Nanobody variants against a ribosomal protein eL8/eL30/eS12/Gadd45 domain-containing protein

The binder covers a mostly helical surface where leucine, methionine, alanine and phenylalanine side chains lie among lysines, arginines and a few acidic residues. This surface belongs to a ribosomal protein eL8/eL30/eS12/Gadd45 domain-containing protein from Oscillospiraceae, and the binder is a 122-residue nanobody.

Target sequence: MPVNKILSMLGLCRRAGRIQLGHDPVLESVRSGKARLVLLARDLSAHTAGGIQYAAQQMGIPVCVLSCTMEEMGAALGKYAGAAAVEDTGFANKLKTLCTDR

Starting nanobody: QLQLVESGGGLVQAGGSLRLSCTASGFLENAGWFRQGPGKEREFVASIMVDDGSTYYADSVKGRFTISRDNAKNTLYLQMNSLKSEDTAVYYCATIVAVRTPSGVLGVKDYWGKGTRVTVSS

Predicted complex (target, then binder):
Amino acid sequence: MPVNKILSMLGLCRRAGRIQLGHDPVLESVRSGKARLVLLARDLSAHTAGGIQYAAQQMGIPVCVLSCTMEEMGAALGKYAGAAAVEDTGFANKLKTLCTDR
Amino acid sequence: QLQLVESGGGLVQAGGSLRLSCTASGFLENAGWFRQGPGKEREFVASIMVDDGSTYYADSVKGRFTISRDNAKNTLYLQMNSLKSEDTAVYYCATIVAVRTPSGVLGVKDYWGKGTRVTVSS
């Protein structure tokens, strides 16, 4: 997983206004059907991650657990957050590819 | 410090074409074009990835605009065809680069050009 490419692209998503950050905004994005991909920091609590993963599964939205921490995700995105929802199909498709890249 | 300079903006009639260029003072990472129309917020137009050259477009420009890059010249291009009045905006080139902070945390830094104005007349 090329985490620096993922964080750079998430920075583009934020500048494009195509990303939601944090637990509640991510759940709202998922439940409203706007989310196209959910990304979780590796050190997000199991309880918080499980809640988001369940909601995404119910809506058929893919989830990627990143190899970066909440601190790194926050430094990249300008807001401390363990969860992100990408609301753009093009960005989401590339990010899904990067998440599965070895 | 990385500097980005856009060029190629101007006045063009609807249905016409323009090519924008963005020349960087150093290597461009993942890069893209954004635009800000009159009375609107800045919006994403297109991006191109450094690793495999894959491209992504806003729905409003898909099929009409083509992003490309010349890595040897540190230059990003936007070919704009079939222009519409809705494409009237200041166009900004940007690159978003992963960097480590002084504390060692992986973050990003963004670099922006000053913009080039595109006016599409009916």
């Amino acid at each position: 997983m090329p985490v620096n490419k993922i964080l750079s692209m998430l920075g583009l998503c934020r500048r494009a206004g195509r990303i939601q950050l944090g637990h509640d905004p991510v759940l709202e994005s998922v439940r409203s059907g706007k989310a196209r991909l959910v990304l979780l920091a590796r050190d997000l609590s199991a309880h918080t991650a499980g809640g988001i993963q369940y909601a995404a599964q119910q809506m058929g939205i893919p989830v990627c657990v990143l190899s970066c921490t909440m601190e790194e995700m926050g430094a990249a995105l300008g807001k401390y957050a363990g969860a992100a929802a990408v609301e753009d199909t093009g960005f989401a498709n590339k990010l899904k590819t990067l998440c599965t890249d070895r | 410090q990385l500097q980005l300079v856009e060029s190629g903006g101007g006045l063009v009639q609807a249905g016409g074409s323009l090519r924008l260029s963005c020349t960087a003072s150093g290597f461009l990472e993942n890069a893209g074009w954004f635009r800000q129309g009159p009375g609107k917020e800045r919006e994403f137009v297109a991006s191109i990835m450094v690793d495999d050259g894959s491209t992504y477009y806003a729905d409003s420009v898909k099929g009409r605009f083509t992003i490309s890059r010349d890595n040897a010249k540190n230059t990003l291009y936007l070919q704009m065809n079939s222009l519409k009045s809705e494409d009237t905006a200041v166009y900004y080139c940007a690159t978003i680069v992963a960097v480590r902070t002084p504390s060692g945390v992986l973050g990003v830094k963004d670099y922006w050009g000053k913009g080039t104005r595109v006016t599409v007349s009916s």

All structures here are computed, and the effect of each substitution is inferred from the predicted interface rather than measured. Numbering runs sequentially along each chain and follows no antibody scheme. Substitutions are always in the binder, and each variant is compared with its parent, the best design up to that point.

1. N30I/G107K replaces an asparagine that hydrogen-bonds to target S8 and a glycine that grazes target A75 and A76. For binding to the target, the pair is predicted to be beneficial, and this variant becomes the parent. I30 lies against target S8, M9 and L12, while K107 only brushes A76, and binder E29 gains a salt bridge to target K5. The added nonpolar contact is a plausible cause, though neither substitution is tested alone.

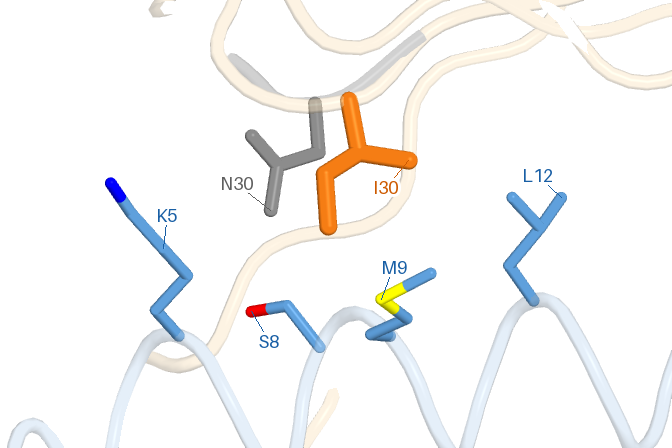
N30I beside target K5, S8, M9 and L12, with the old side chain gray, the new one orange and target residues blue. The close-ups each come from a single predicted structure, whose polar contacts are dashed; some don't hold up in repeat predictions, and the text doesn't count them.

2. I96Y/V97N changes an isoleucine resting on target S8, G11, L12 and R15, and a valine at the edge of S8. Taken together, these appear to disfavor binding in the model, so the parent stays. Y96 keeps only target L12, which suggests that it covers this helix less well.

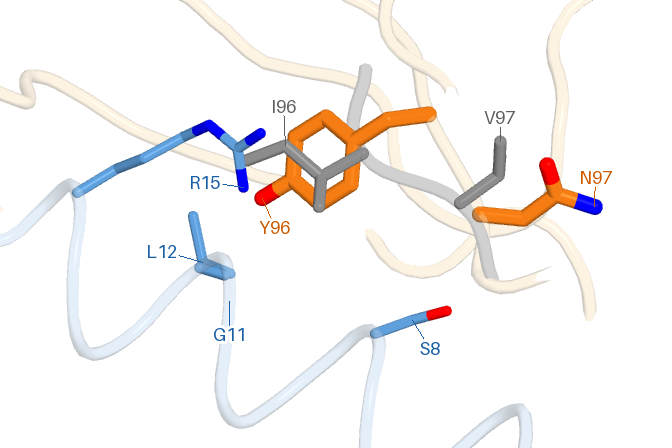
I96Y/V97N with target S8, G11, L12 and R15.

3. E29D/Y56V shortens a glutamate paired with target K5 and replaces a tyrosine touching target M9, G90 and F91. According to the prediction, this makes the binder better at holding the target, and both substitutions carry forward. D29 keeps the salt bridge, V56 still meets G90 and F91, and binder I96 regains a backbone hydrogen bond to target S8. The smaller side chains may let the binder settle more comfortably.

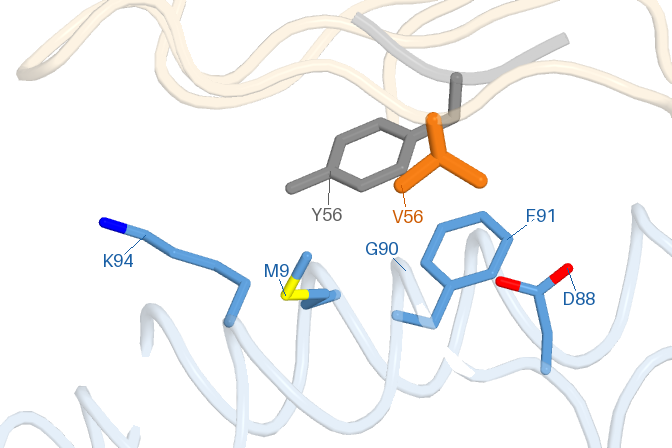
Y56V with target M9, D88, G90, F91 and K94.

4. I96G/D110F removes the side chain spanning target S8, G11, L12 and R15, along with an aspartate salt-bridged to R15. On this prediction, binding would be about the same, and the parent is kept. F110 takes over target G11, L12 and R15, so its ring probably compensates for the missing isoleucine.

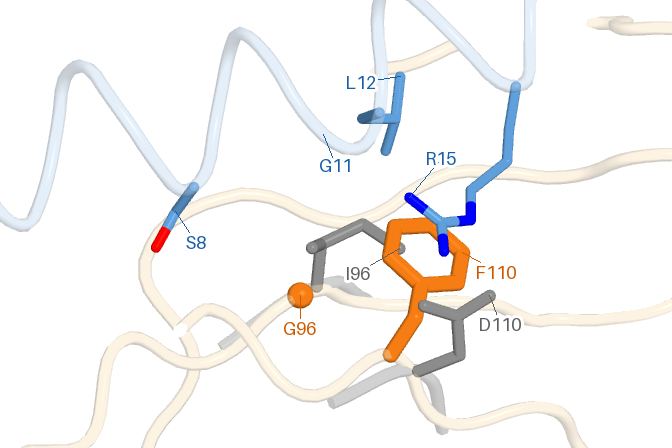
I96G/D110F with target S8, G11, L12 and R15.

5. A98K/D110N alters an alanine that touches target N4 and hydrogen-bonds through its backbone to target S8, plus the aspartate paired with target R15. Predicted affinity turns out far lower, and the parent stands. The model cannot place this binder reliably, so there are no new contacts to interpret. Crowding at binder position 98 and loss of the charge at 110 are both possible causes.

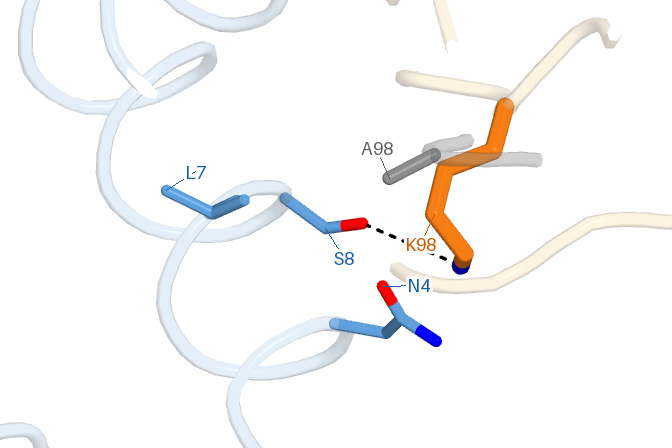
A98K with target N4, L7 and S8.

6. V56W/A98R enlarges the valine on target G90 and F91 and the alanine beside target N4 and S8. The computed verdict is greatly reduced binding, and neither is kept. W56 adds target M9 and K94, and R98 hydrogen-bonds to N4, but the backbone bonds from binder positions 96 and 98 to S8 disappear. Extra bulk may push that loop out of position.

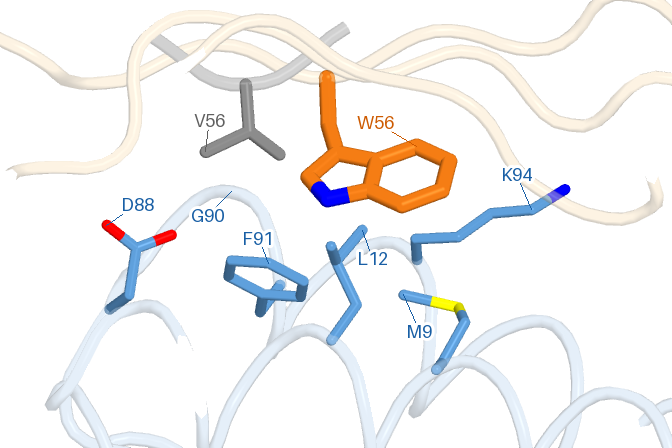
V56W with target M9, L12, G90, F91 and K94.

7. V56Y/V108L restores tyrosine opposite target G90 and F91 and lengthens a valine touching target A75 and A76. For binding, the pair is predicted to be very harmful, so the parent remains. Y56 regains target M9, and L108 reaches target L7 and S8, while binder I96 loses its packing and backbone bond to S8. The leucine may be displacing its neighbor, although the two effects are not separated here.

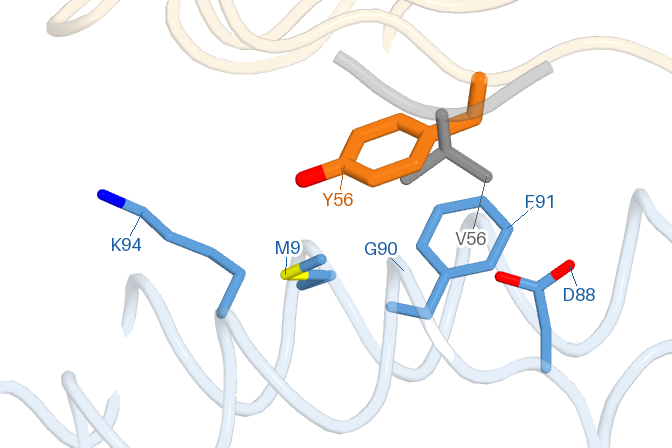
V56Y with target M9, D88, G90, F91 and K94.

8. L106I/V108F changes a leucine lying on target L7 and E72 and the valine on target A75 and A76. As a pair, they appear to disfavor modelled binding and are dropped. I106 makes only glancing contact, F108 extends to target L7 and S8, and binder I96 and A98 lose their backbone bonds to S8. As in variant 7, a larger residue at 108 seems to disturb the loop's seating.

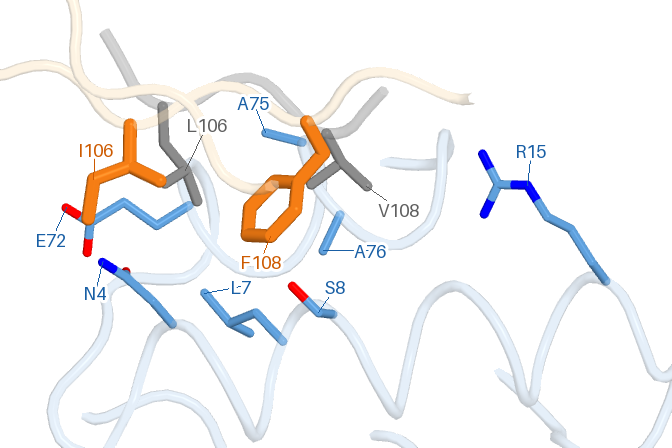
L106I/V108F with target N4, L7, S8, E72, A75 and A76.

9. D52N/D110K neutralizes the aspartate paired with target K94 and reverses the charge of the one paired with target R15. According to the prediction, the binder becomes much worse at holding the target, and the parent is unchanged. Neither new residue keeps a stable contact. The lost salt bridges probably matter, and R15 may also repel the lysine.

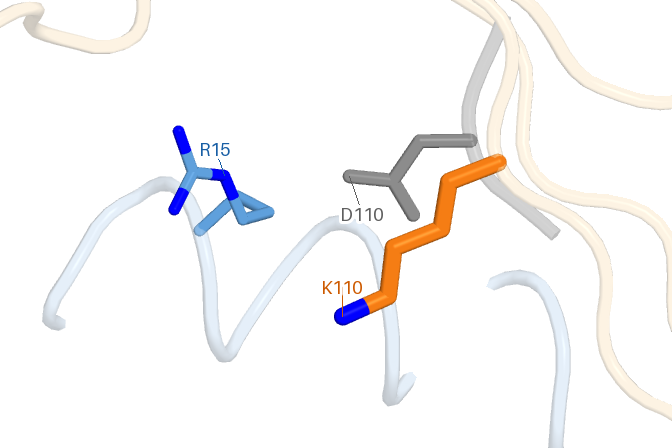
D110K with target R15.

10. I30M/V56H replaces the isoleucine on target S8, M9 and L12 and the valine on target G90 and F91. On this prediction, the pair would make binding weaker, so it is set aside. Both new residues keep those partners, and H56 adds a hydrogen bond to the backbone of G90. The contacts do not explain the decline.

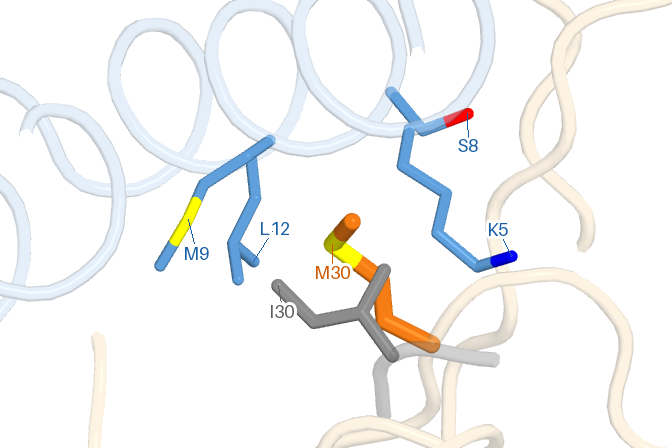
I30M with target K5, S8, M9 and L12.

11. I96F/V97T changes the isoleucine covering target S8, G11, L12 and R15 and the valine that skims S8. Predicted affinity turns out higher, and this variant becomes the parent. F96 gives up S8 but holds G11, L12 and R15, while T97 stays peripheral. Binder F44 gains target L12, and binder L106 forms a backbone hydrogen bond with target A76 as contacts to target E72 fall away. A nonpolar ring plausibly suits this patch, though T97 may contribute.

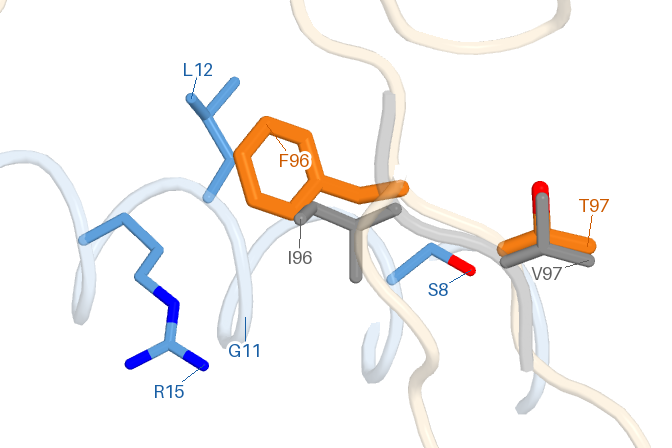
I96F/V97T with target S8, G11, L12 and R15.

12. V56Y/T97G replaces the valine on target G90 and F91 and a threonine that hardly meets target S8. The computed verdict is essentially unchanged binding, and the parent stays. Y56 adds target K94, while binder D29 trades its salt bridge with target K5 for a hydrogen bond to S8. Tyrosine seems tolerable here, which points toward V108L as the larger problem in variant 7.

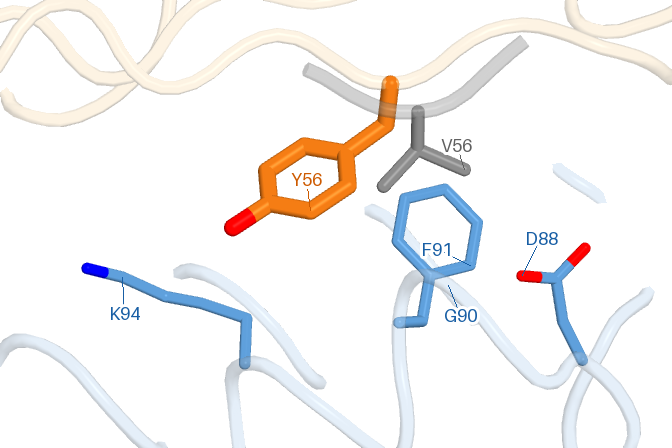
V56Y with target D88, G90, F91 and K94.

13. F96G/T97G removes the ring on target G11, L12 and R15 and the threonine near target S8. For binding, this is predicted to be very harmful, and it is not carried forward. Both glycines merely graze S8, and binder F34 and F44 lose target R15 and L12, respectively. Since T97G is tolerated in variant 12, the missing ring is the likely cause, with no F110 to fill in as in variant 4.

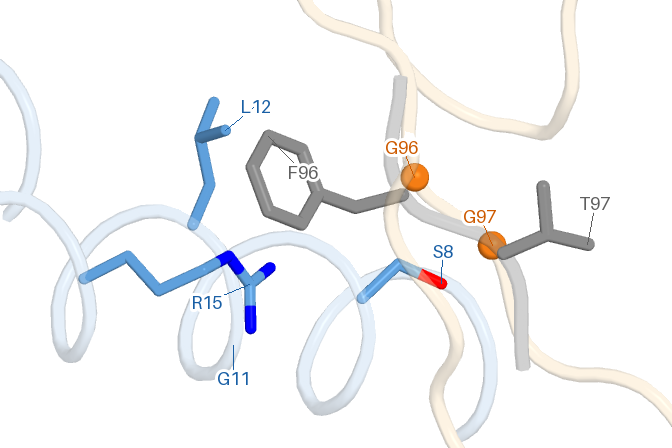
F96G/T97G with target S8, G11, L12 and R15.

14. M49F/T97G changes a methionine touching target K5, M9 and K94, and the same peripheral threonine. Taken together, they appear binding-neutral in the model, leaving the parent in place. F49 exchanges target K5 for L98, and binder D29 again shifts from target K5 to S8. Gains and losses may roughly cancel.

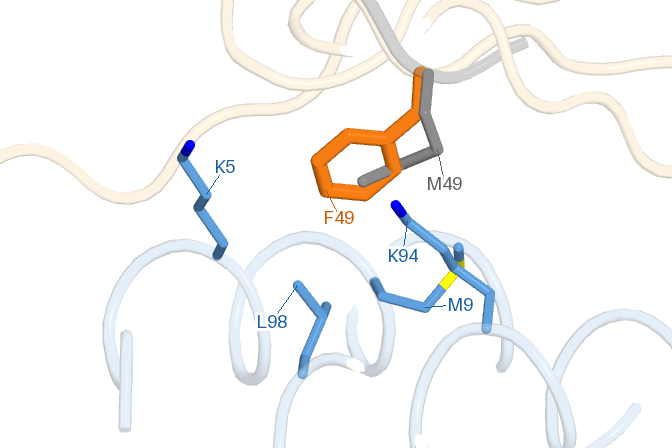
M49F with target K5, M9, K94 and L98.

15. D29N/I30L neutralizes the aspartate paired with target K5 and reshapes the isoleucine on target S8 and M9. According to the prediction, the binder is no better or worse at holding the target, so the parent is retained. N29 loses the salt bridge, while L30 adds target L12. Either that bridge is worth little or the extra packing offsets it.

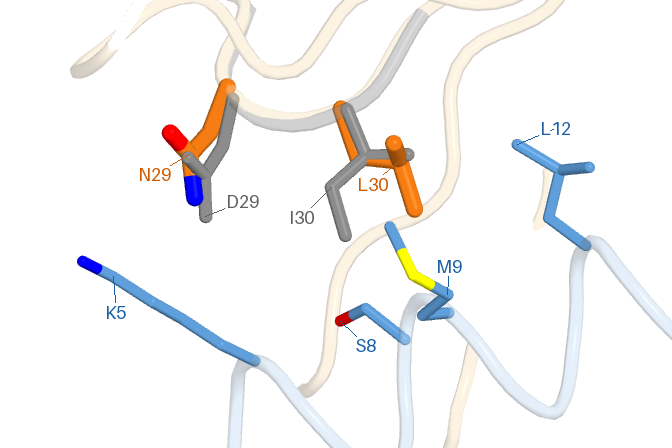
D29N/I30L with target K5, S8, M9 and L12.

16. S47T/R100H alters a serine in faint contact with target L12 and F91 and an arginine with no stable target partner. On this prediction, binding would be weaker, and the parent stands. T47 presses against L12 and F91, H100 brushes target N4, and binder F44 loses L12. The added methyl group may intrude on existing packing, though the histidine cannot be excluded.

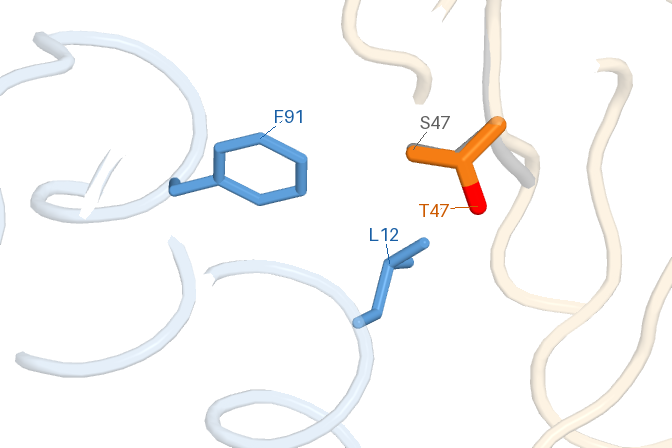
S47T with target L12 and F91.

17. M49Y/D52M replaces the methionine on target K5, M9 and K94 and an aspartate salt-bridged to K94. Predicted affinity turns out lower, and neither is kept. Y49 adds target L98 and M52 rests against K94, but binder D29 and D51 also lose their bridges to K5 and K94, respectively. Extra packing seems a poor exchange for this charge pairing.

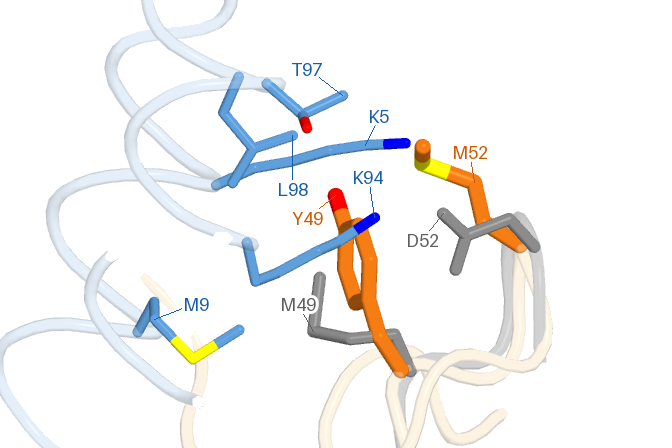
M49Y/D52M with target K5, M9, K94, T97 and L98.

18. M49Y/F96N changes the same methionine and the phenylalanine on target G11, L12 and R15. The computed verdict is greatly reduced binding, and the parent remains. Y49 again reaches target L98. N96 touches target S8 and G11, with a backbone hydrogen bond to S8, but leaves L12 and R15. Loss of the ring's coverage is the likelier cause, in line with variant 13, although Y49 may share the blame.

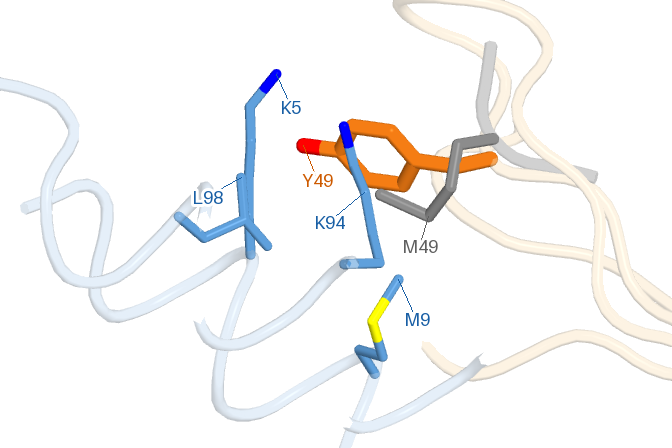
M49Y with target K5, M9, K94 and L98.

The best design overall is variant 11, which carries E29D/N30I/Y56V/I96F/V97T/G107K relative to the start. Its interface is modelled with confidence, and its predicted binding is far better than that of the starting nanobody.

Final sequence: QLQLVESGGGLVQAGGSLRLSCTASGFLDIAGWFRQGPGKEREFVASIMVDDGSTVYADSVKGRFTISRDNAKNTLYLQMNSLKSEDTAVYYCATFTAVRTPSGVLKVKDYWGKGTRVTVSS

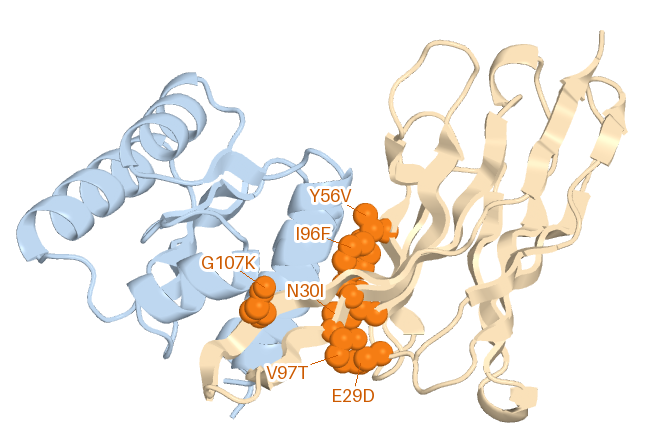
The final complex, with the target pale blue, the binder pale orange and side chains that differ from the start as orange spheres.

The predictions favor a binder that covers target G11, L12 and R15 with a large nonpolar side chain. Phenylalanine at binder position 96 does this in the best design, with binder F34, F44 and W112 extending the cover over target L12, R15, A16 and F91. Isoleucine or leucine suits binder position 30, against target S8 and M9. Around this core, the favored designs keep acidic residues facing the target's positive charges: binder D51 and D52 at target K94, and binder D110 at target R15. There seems to be more latitude at binder position 29, at 49 (methionine or phenylalanine) and at 56 (valine or tyrosine).

The predictions also favor compact binder residues at A98, V108 and S47, since every variant that enlarges one of them fares worse, even when it adds contacts. Because all substitutions come in pairs, these preferences remain inferences. On that evidence, the changes to avoid are extra bulk at those positions, a small or polar residue at 96 with nothing to replace its coverage, and removal of several salt bridges at once.